# A nanobody against the ATP-binding subunit of a branched-chain amino acid transporter

The starting design is a 125-residue nanobody whose three variable loops (CDRs) lie across a largely helical surface. Its target is the ATP-binding component of a bacterial leucine/isoleucine/valine ABC transporter. All structures and binding outcomes here come from a model, and none has been measured.

Target: MAHHPSDSGLRLKVEHIKKYFGTFPAVDDVSFEVRHGEVMAIIGPNGAGKTTVFNVLSGHMKPTSGHIYLDNVDIAGQKPHKVARLGIGRAFQTTNIFPSLTVLENVLSAVHTANRHTYRVWGLSERSVRKEAEHLLSLVNLTEHHGFPAGALSHGDQRALEIALALATSPKVLLLDEPTAGMSPYETQQTVELVRRIVAAQGLTVVLSEHDMEVVFGLADRITVMEAGRVLARGTPQEIRENPAVQRAYLGE

Starting design: QVQLQESGGGLVQPGGSLRLSCAASGLTVYDANMGWFRQAPGKEREFVAMIIRGSTFTDYADSVKGRFTISRDNGKNTVYLQMDSLKPEDTAVYYCAANYPAVDSDEPDGYKVSWGQGTQVTVSS

Modelled complex:
């Protein structure tokens, strides 16, 4: 697998993905591209197909047809554990936190599992695992909470922990399922700043889904708008803000 | 096919500096766990430094911490080991290594390891 990241540009290429449940087209010919280091938001009303797209990207569902190229390797139809190993990480779909374990114990477990082969083959100690876990906690500003039971964290800090767990897999692309869903305006602002900080610090490629258009306008480099299983529009935040068809879809009831 | 080519080794006086390079083809250095190892005559190969794929996390052997710095240049697809304050005990063949997931791996966990051929570093006392 050879490529040159400085000039190529594409980290993820989704081509003509369809997912039918019987005759129902939950996703019906969706295509988009994500560049290295880009934040792409997928937005749309409930039922637009966003979650189905994420399930197909992460290997939790096999697409009916189409292709998904991660650095030119087609991962469509691969099982979730293999997709994760190849570089798709995902947070906020379900809670992956062990509430009775400490924050540090949660991250140690994730690092150990994700880097088991490298640490084993290179003969590295549990000290290296702990150092990586502590690094991940610092990225999400949870260093001072390392000894707290994870279940005792605030909702915002649990979100931060979930991101750290996903980052432990060293993803090429991080998928974020509605990172601000169910949050107060204050919690939403804190989560957006967390995501922005991590993207900047790591140069991370992100695909996120959101219902709230205003959340994504300050965060995303590009937006894909979905409606009824299809792409309604794609563009920069400014282009999407000014798109009458998009505004109608969100007002449309 | 993954190939790793080390360069930058040589003879240096104690207290001197060298910068090793590891140019990669067949993989992207940002997307692999990259490491430096060394082997002195009659000794086992030992870990020196690593940088984790897709991350800014680095780690070092205690014997080189504070003196050596691993980095990567994604534009040149190259990993570096800056070695400062060199000591005679740093004398060894230095190897670049990459550990990465691959669809064609024969390993149960889907990972492969690739090694460079090594570059000699000699610190003359």

Numbering is sequential along each chain, not an antibody scheme. At the center, binder Asn33, Phe37, Met50, Ala97 and Asn99 gather around target Trp122. CDR2 follows the target helix carrying Lys131 and His135, while CDR3 reaches target Arg85 and His117. Each mutant is built on, and compared with, the working design, meaning the best so far.

## The Trp122 patch and the His135 helix

V113S changes a CDR3 valine that only grazes target His117, Val121 and Trp122. Computed binding goes up, and the mutation joins the working design. Ser113 just brushes target Val121, so no new contact explains the gain. A smaller, unbranched side chain may let the loop settle more comfortably.

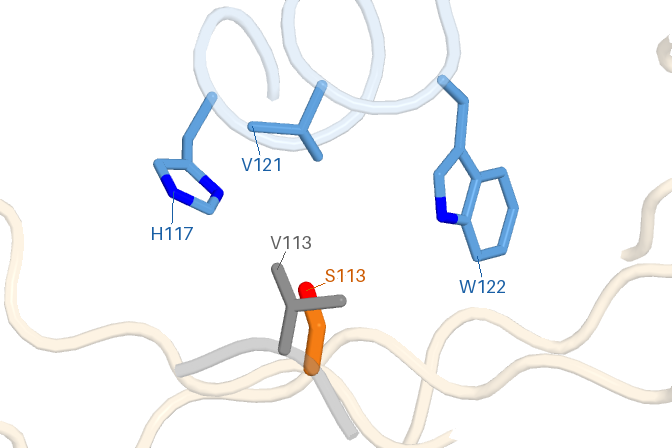
V113S near target His117, Val121 and Trp122, with the old side chain gray, the new one orange and target residues blue. Dashes in these pictures mark polar contacts in a single prediction; the description keeps to bonds found in a majority of the models.

N33Q lengthens a CDR1 side chain that hydrogen-bonds to target Thr118 and rests against Thr118 and Trp122. By the model, this mutant is less likely to bind. Gln33 keeps the packing but bonds to target Asn115 instead, and binder Thr56 loses hydrogen bonds elsewhere. The extra methylene probably carries the amide past its best partner.

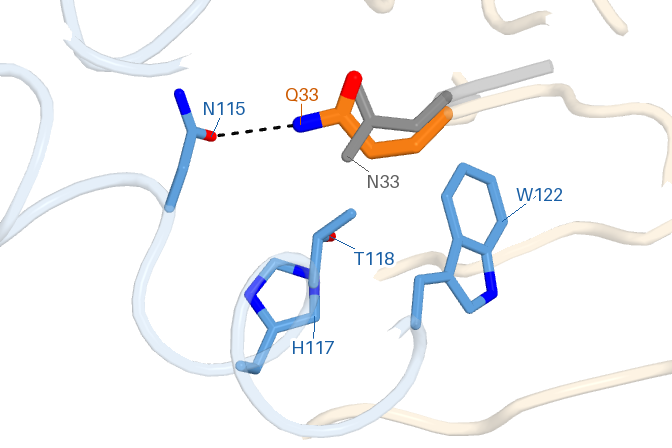
N33Q with target Asn115, His117, Thr118 and Trp122.

T56V replaces a CDR2 threonine whose side chain hydrogen-bonds to target His135 and Gln202. Computed binding goes down. Val56 retains only the backbone bond to Gln202. Valine has nearly the shape of threonine, which points to the missing hydroxyl as the cause.

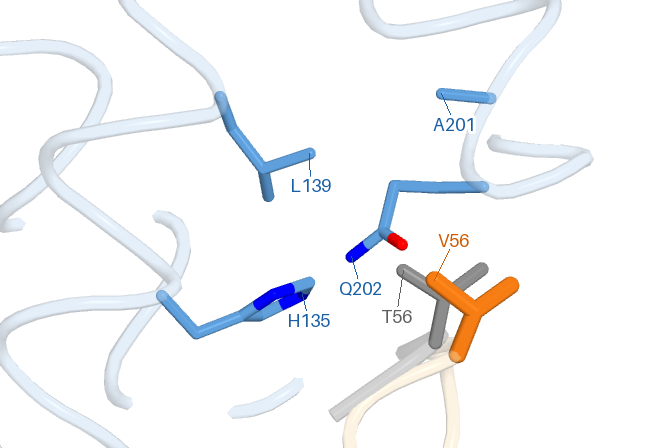
T56V with target His135, Leu139, Ala201 and Gln202.

R53T+N99T alters two loops. Binder Arg53 bonds to the backbone of target Thr169 and Ser170, and binder Asn99 to target His117 and Thr118. Computed binding holds about level, and the pair is not kept. Thr53 gives up arginine's side-chain bonds but stays against Ser170. Thr99 still bonds to Thr118 and packs with His117 and Trp122. Both changes may be tolerated, or one may offset the other.

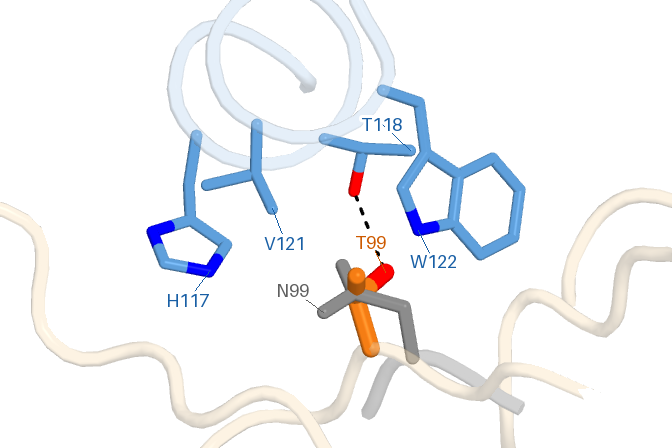
N99T with target His117, Thr118, Val121 and Trp122.

In F57L+D59N, the original Phe57 lies along target Lys131, Glu132 and His135, while Asp59 hydrogen-bonds to target Ser128 and forms a salt bridge with Lys131. Computed binding goes down sharply. The nanobody changes position, Leu57 no longer reaches His135, and Asn59 merely touches target Leu124. Losing both a flat ring and a charge pair plausibly loosens CDR2 from the helix, though their shares cannot be separated.

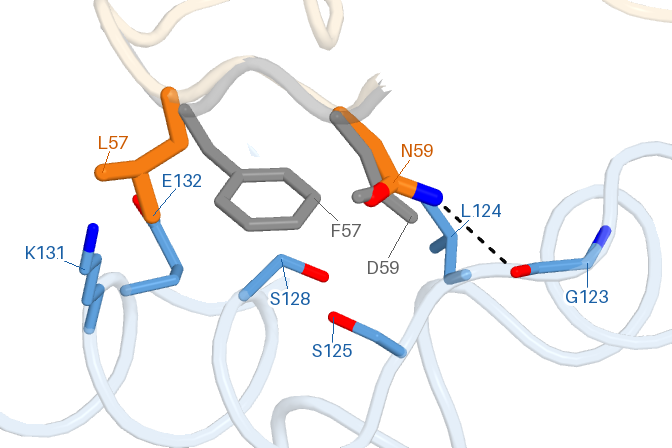
F57L+D59N, with the old binder overlaid on the new pose, near target Leu124, Ser128, Lys131 and Glu132.

## The His117 side and the rim

Y111W enlarges a CDR3 aromatic that leans on target Arg85 and His117. The mutant is more likely to bind, by the model, and becomes the working design. Trp111 sits against His117, while binder Asn33 and Arg53 gain hydrogen bonds to target Asn115 and binder Asn99 bonds to the Thr118 backbone. The broader ring may cover His117 better and help seat the neighboring loops.

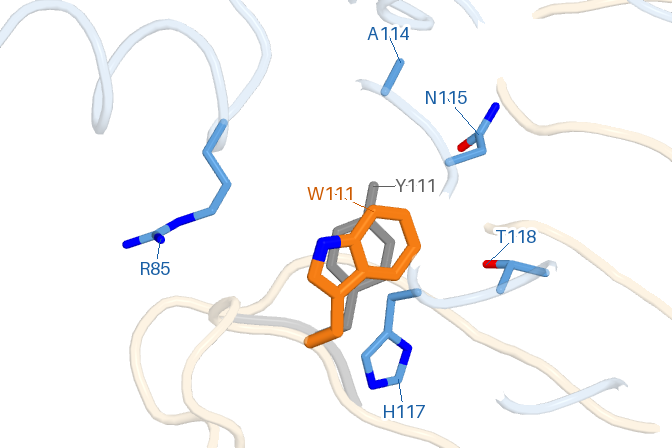
Y111W with target Arg85, Ala114, Asn115, His117 and Thr118.

S55H puts a ring on a CDR2 position that has only glancing contact with target His135 and Gln202. Computed binding is essentially unchanged, so Ser55 stays. His55 does hydrogen-bond to target Glu132 and touches Leu136. At a rim, a new bond may do little more than replace one to water.

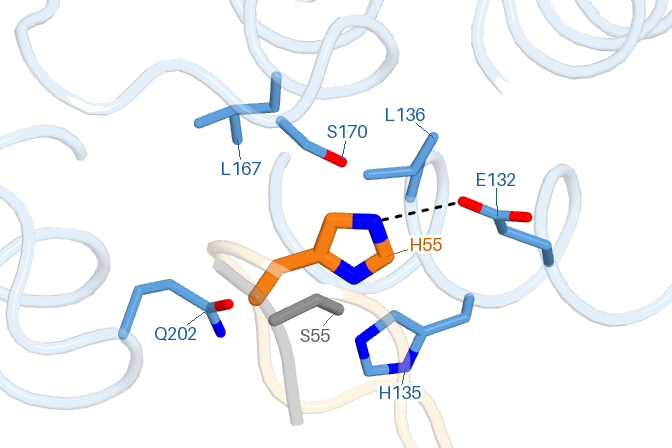
S55H with target Glu132, His135, Leu136, Ser170 and Gln202.

D31G removes a CDR1 aspartate that forms a salt bridge with target Arg11 and touches Lys172, but also lies near the like-charged target Asp71. The model finds the mutant about as likely to bind, and it is set aside. Gly31 hardly meets the target, while binder Thr28 now bonds to Asp71 and binder Tyr30 leans on Arg11. Those contacts, together with relief from repulsion, may make up for the lost salt bridge.

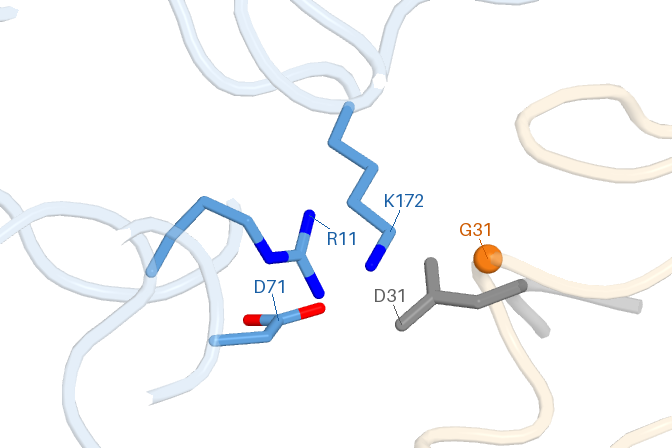
D31G with target Arg11, Asp71 and Lys172.

I52P+F57Y changes Ile52, which rests on target Glu132, and Phe57, which spans target Lys131, Glu132 and His135. Down goes computed binding. Tyr57 keeps the same partners, but Pro52 scarcely reaches Glu132, and binder Arg53 and Thr56 lose their bonds to target Asn115 and His135, respectively. Proline may distort CDR2, although the tyrosine hydroxyl could also be responsible.

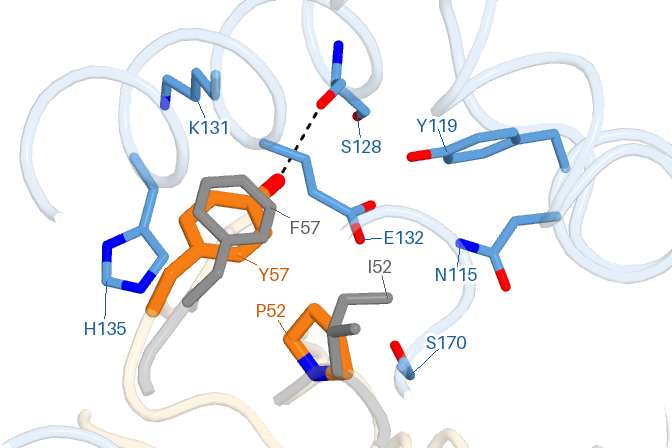
I52P+F57Y with target Asn115, Tyr119, Lys131, Glu132 and His135.

## The helix from Asn115 to Trp122

R53T now comes alone, at a point when binder Arg53 hydrogen-bonds to target Asn115 and lies against Ser170. The mutant is less likely to bind, by the model. Thr53 keeps only a backbone bond to Ser170, presumably lacking the reach for more. The earlier neutral pair might mean that N99T compensated, but that design also had Tyr111, so the comparison is imperfect.

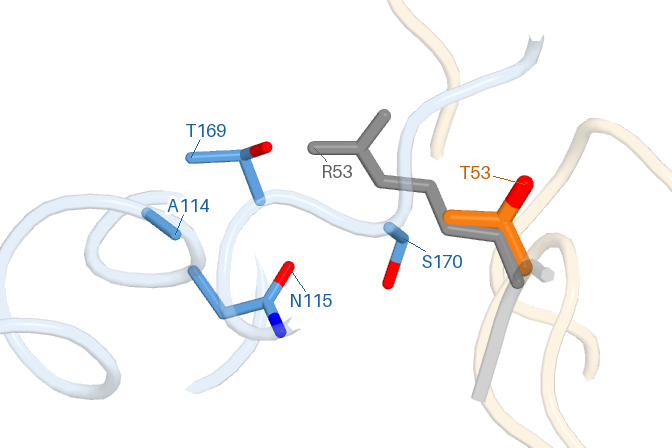
R53T with target Ala114, Asn115, Thr169 and Ser170.

S113T adds a methyl group to the serine that skims target His117 and Val121. Computed binding goes down. Thr113 makes the same faint contacts, but binder Asn99 loses its bond to the backbone of target Thr118. Threonine and valine both branch at the beta carbon and both trail serine, suggesting that branching here disturbs CDR3.

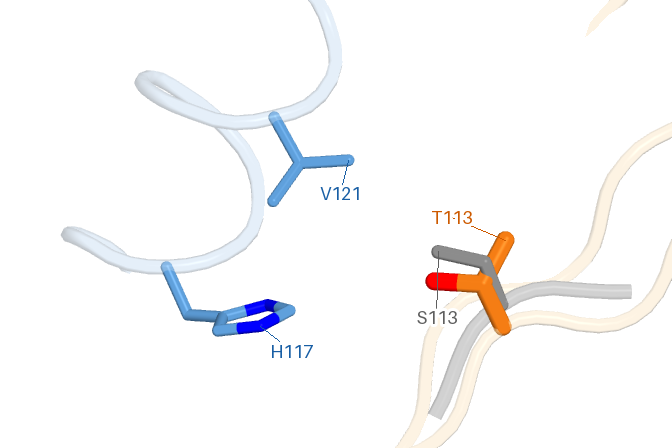
S113T with target His117 and Val121.

A97W places the largest side chain where a small alanine meets target Trp122. By the model, the mutant is far less likely to bind. Trp97 contacts target Thr118 and Val121 instead, the nanobody is displaced, and binder Asn33 loses touch with Trp122. Alanine probably leaves the room that the target's own tryptophan needs.

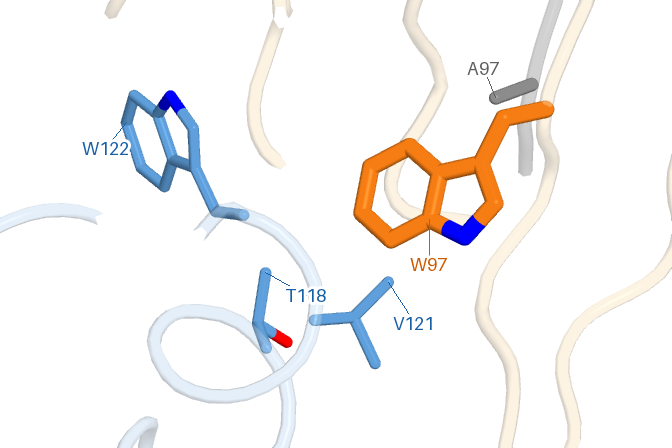
A97W with target Thr118, Val121 and Trp122.

N99L+W111Q replaces Asn99, which hydrogen-bonds to target His117 and Thr118, and Trp111, which covers His117. Computed binding goes down for this pair. Both new side chains still touch the target, but leucine's cannot hydrogen-bond and glutamine offers no ring. Binder Asn33 and Arg53 also let go of target Asn115. Either mutation could account for the decline.

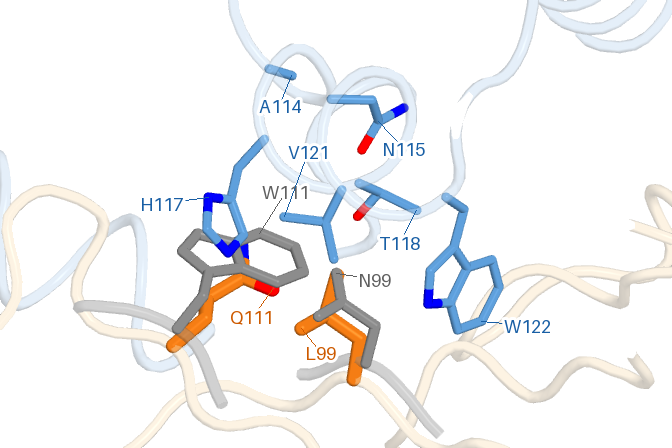
N99L+W111Q with target Asn115, His117, Thr118, Val121 and Trp122.

N33H returns to Asn33, now bonded to target Asn115 and Thr118 and still against Trp122. Computed binding goes down steeply. Like glutamine before it, histidine keeps the packing and bonds to Asn115 but not to Thr118. The site appears to need a short side chain that can bond to Thr118, and a rigid ring may be especially hard to accommodate.

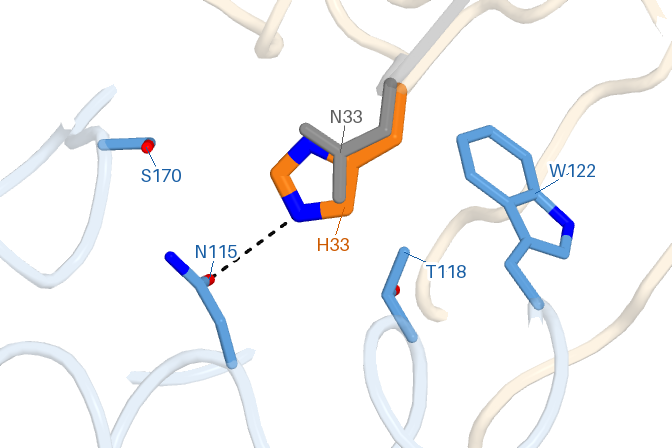
N33H with target Asn115, Thr118, Trp122 and Ser170.

## The Ser170 loop, Gln202 and Arg85

G54N+A102D changes Gly54 in CDR2, which grazes target Gln202, and Ala102 in CDR3, which has no consistent contact. The model makes this mutant more likely to bind, and both mutations enter the working design. Asn54 bonds to the backbone of target Ser170 and lies against Pro171 and Lys172. Asp102 bonds through its own backbone to target Arg85, and its charge may suit that basic neighborhood. Binder Arg53 trades target Asn115 for the Arg85 backbone, and binder Asn33 also releases Asn115. Either new contact, or both, could supply the gain.

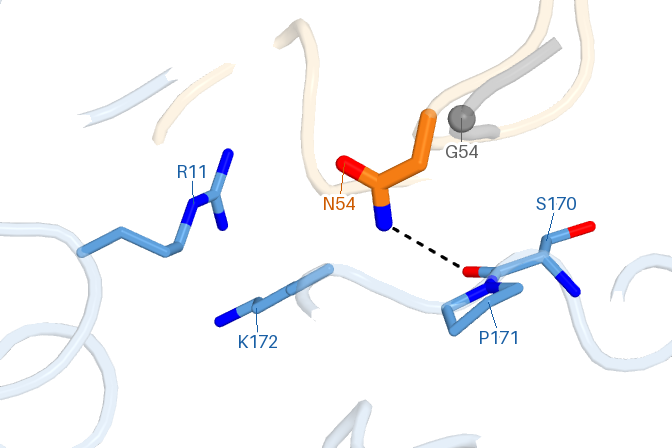
G54N with target Arg11, Ser170, Pro171 and Lys172.

Y30F removes the CDR1 hydroxyl that bonds to the backbone of target Gln202. Computed binding barely moves, and Tyr30 is retained. Phe30 has no persistent contact with the target, so this peripheral bond seems to contribute little.

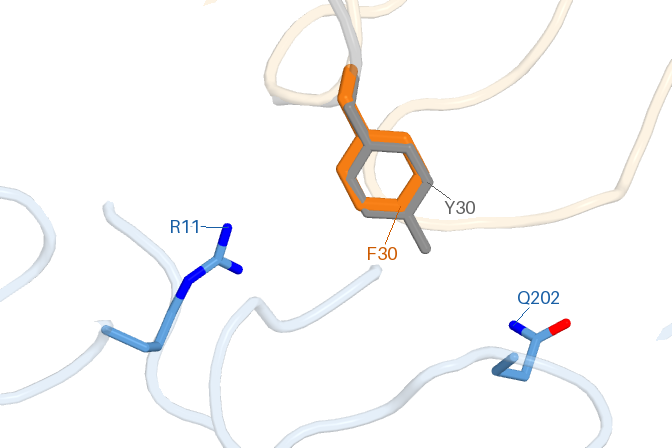
Y30F with target Arg11 and Gln202.

E107Q+W111S changes Glu107, whose backbone bonds to target Arg85, and Trp111, which rests against target Arg85 and His117. This mutant is less likely to bind, by the model. Gln107 preserves the backbone bond and Ser111 hydrogen-bonds to His117, but binder Pro101 and Val103 lose contact with target Leu86 and Val73, respectively. A small hydroxyl probably cannot stand in for a broad ring, though the lost negative charge may matter too.

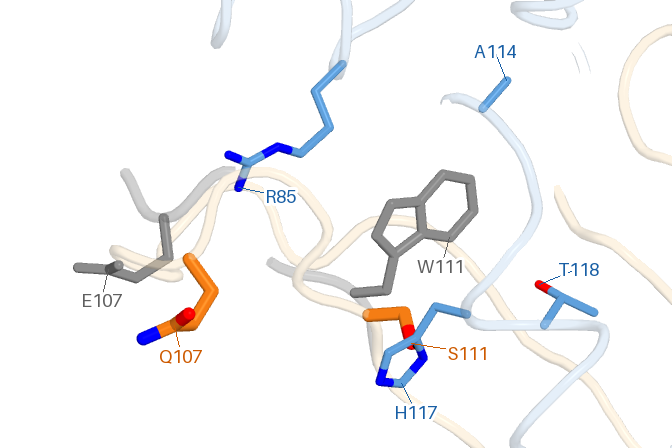
E107Q+W111S with target Arg85, Ala114, His117 and Thr118.

## The whole interface

The best design carries G54N+A102D+Y111W+V113S. It is far more likely to bind than the starting design, by the model, and its interface is predicted with confidence.

Final design: QVQLQESGGGLVQPGGSLRLSCAASGLTVYDANMGWFRQAPGKEREFVAMIIRNSTFTDYADSVKGRFTISRDNGKNTVYLQMDSLKPEDTAVYYCAANYPDVDSDEPDGWKSSWGQGTQVTVSS

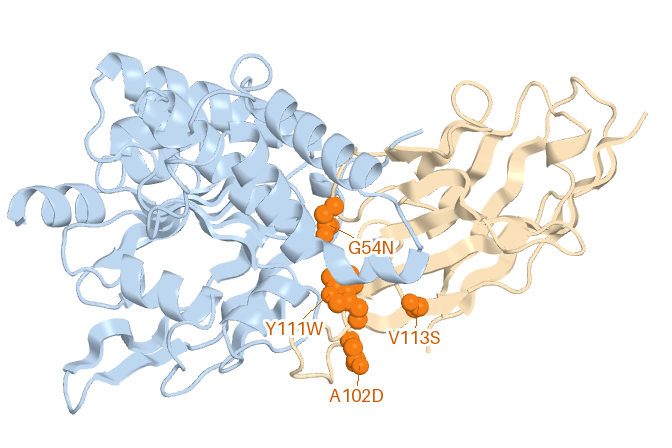
The final complex, with the target pale blue, the binder pale orange, and the side chains of G54N+A102D+Y111W+V113S as orange spheres.

## What this target wants

At the center, the predictions favor a close fit around target Thr118 and Trp122. That means a short asparagine at binder position 33 and a small alanine at 97, with Asn99 also bonding to Thr118. Tryptophan is favored at binder position 111, against target His117 and Arg85, and a small, unbranched serine at 113.

In CDR2, they favor a long arginine at 53 and a hydroxyl at 56 for target His135 and Gln202. Binder Phe57 and Asp59 look worth keeping along the Lys131 helix, and Asn54 and Asp102 worth adding, though all of these were changed only in pairs.

Binder positions 30, 31 and 55 appear forgiving, since a polar contact gained or lost there makes little predicted difference. The changes to avoid are added bulk at 33 or 97, beta branching at 113, and the loss of Arg53's reach or Thr56's hydroxyl. Computed binding also goes down in both pairs that remove the ring at 111.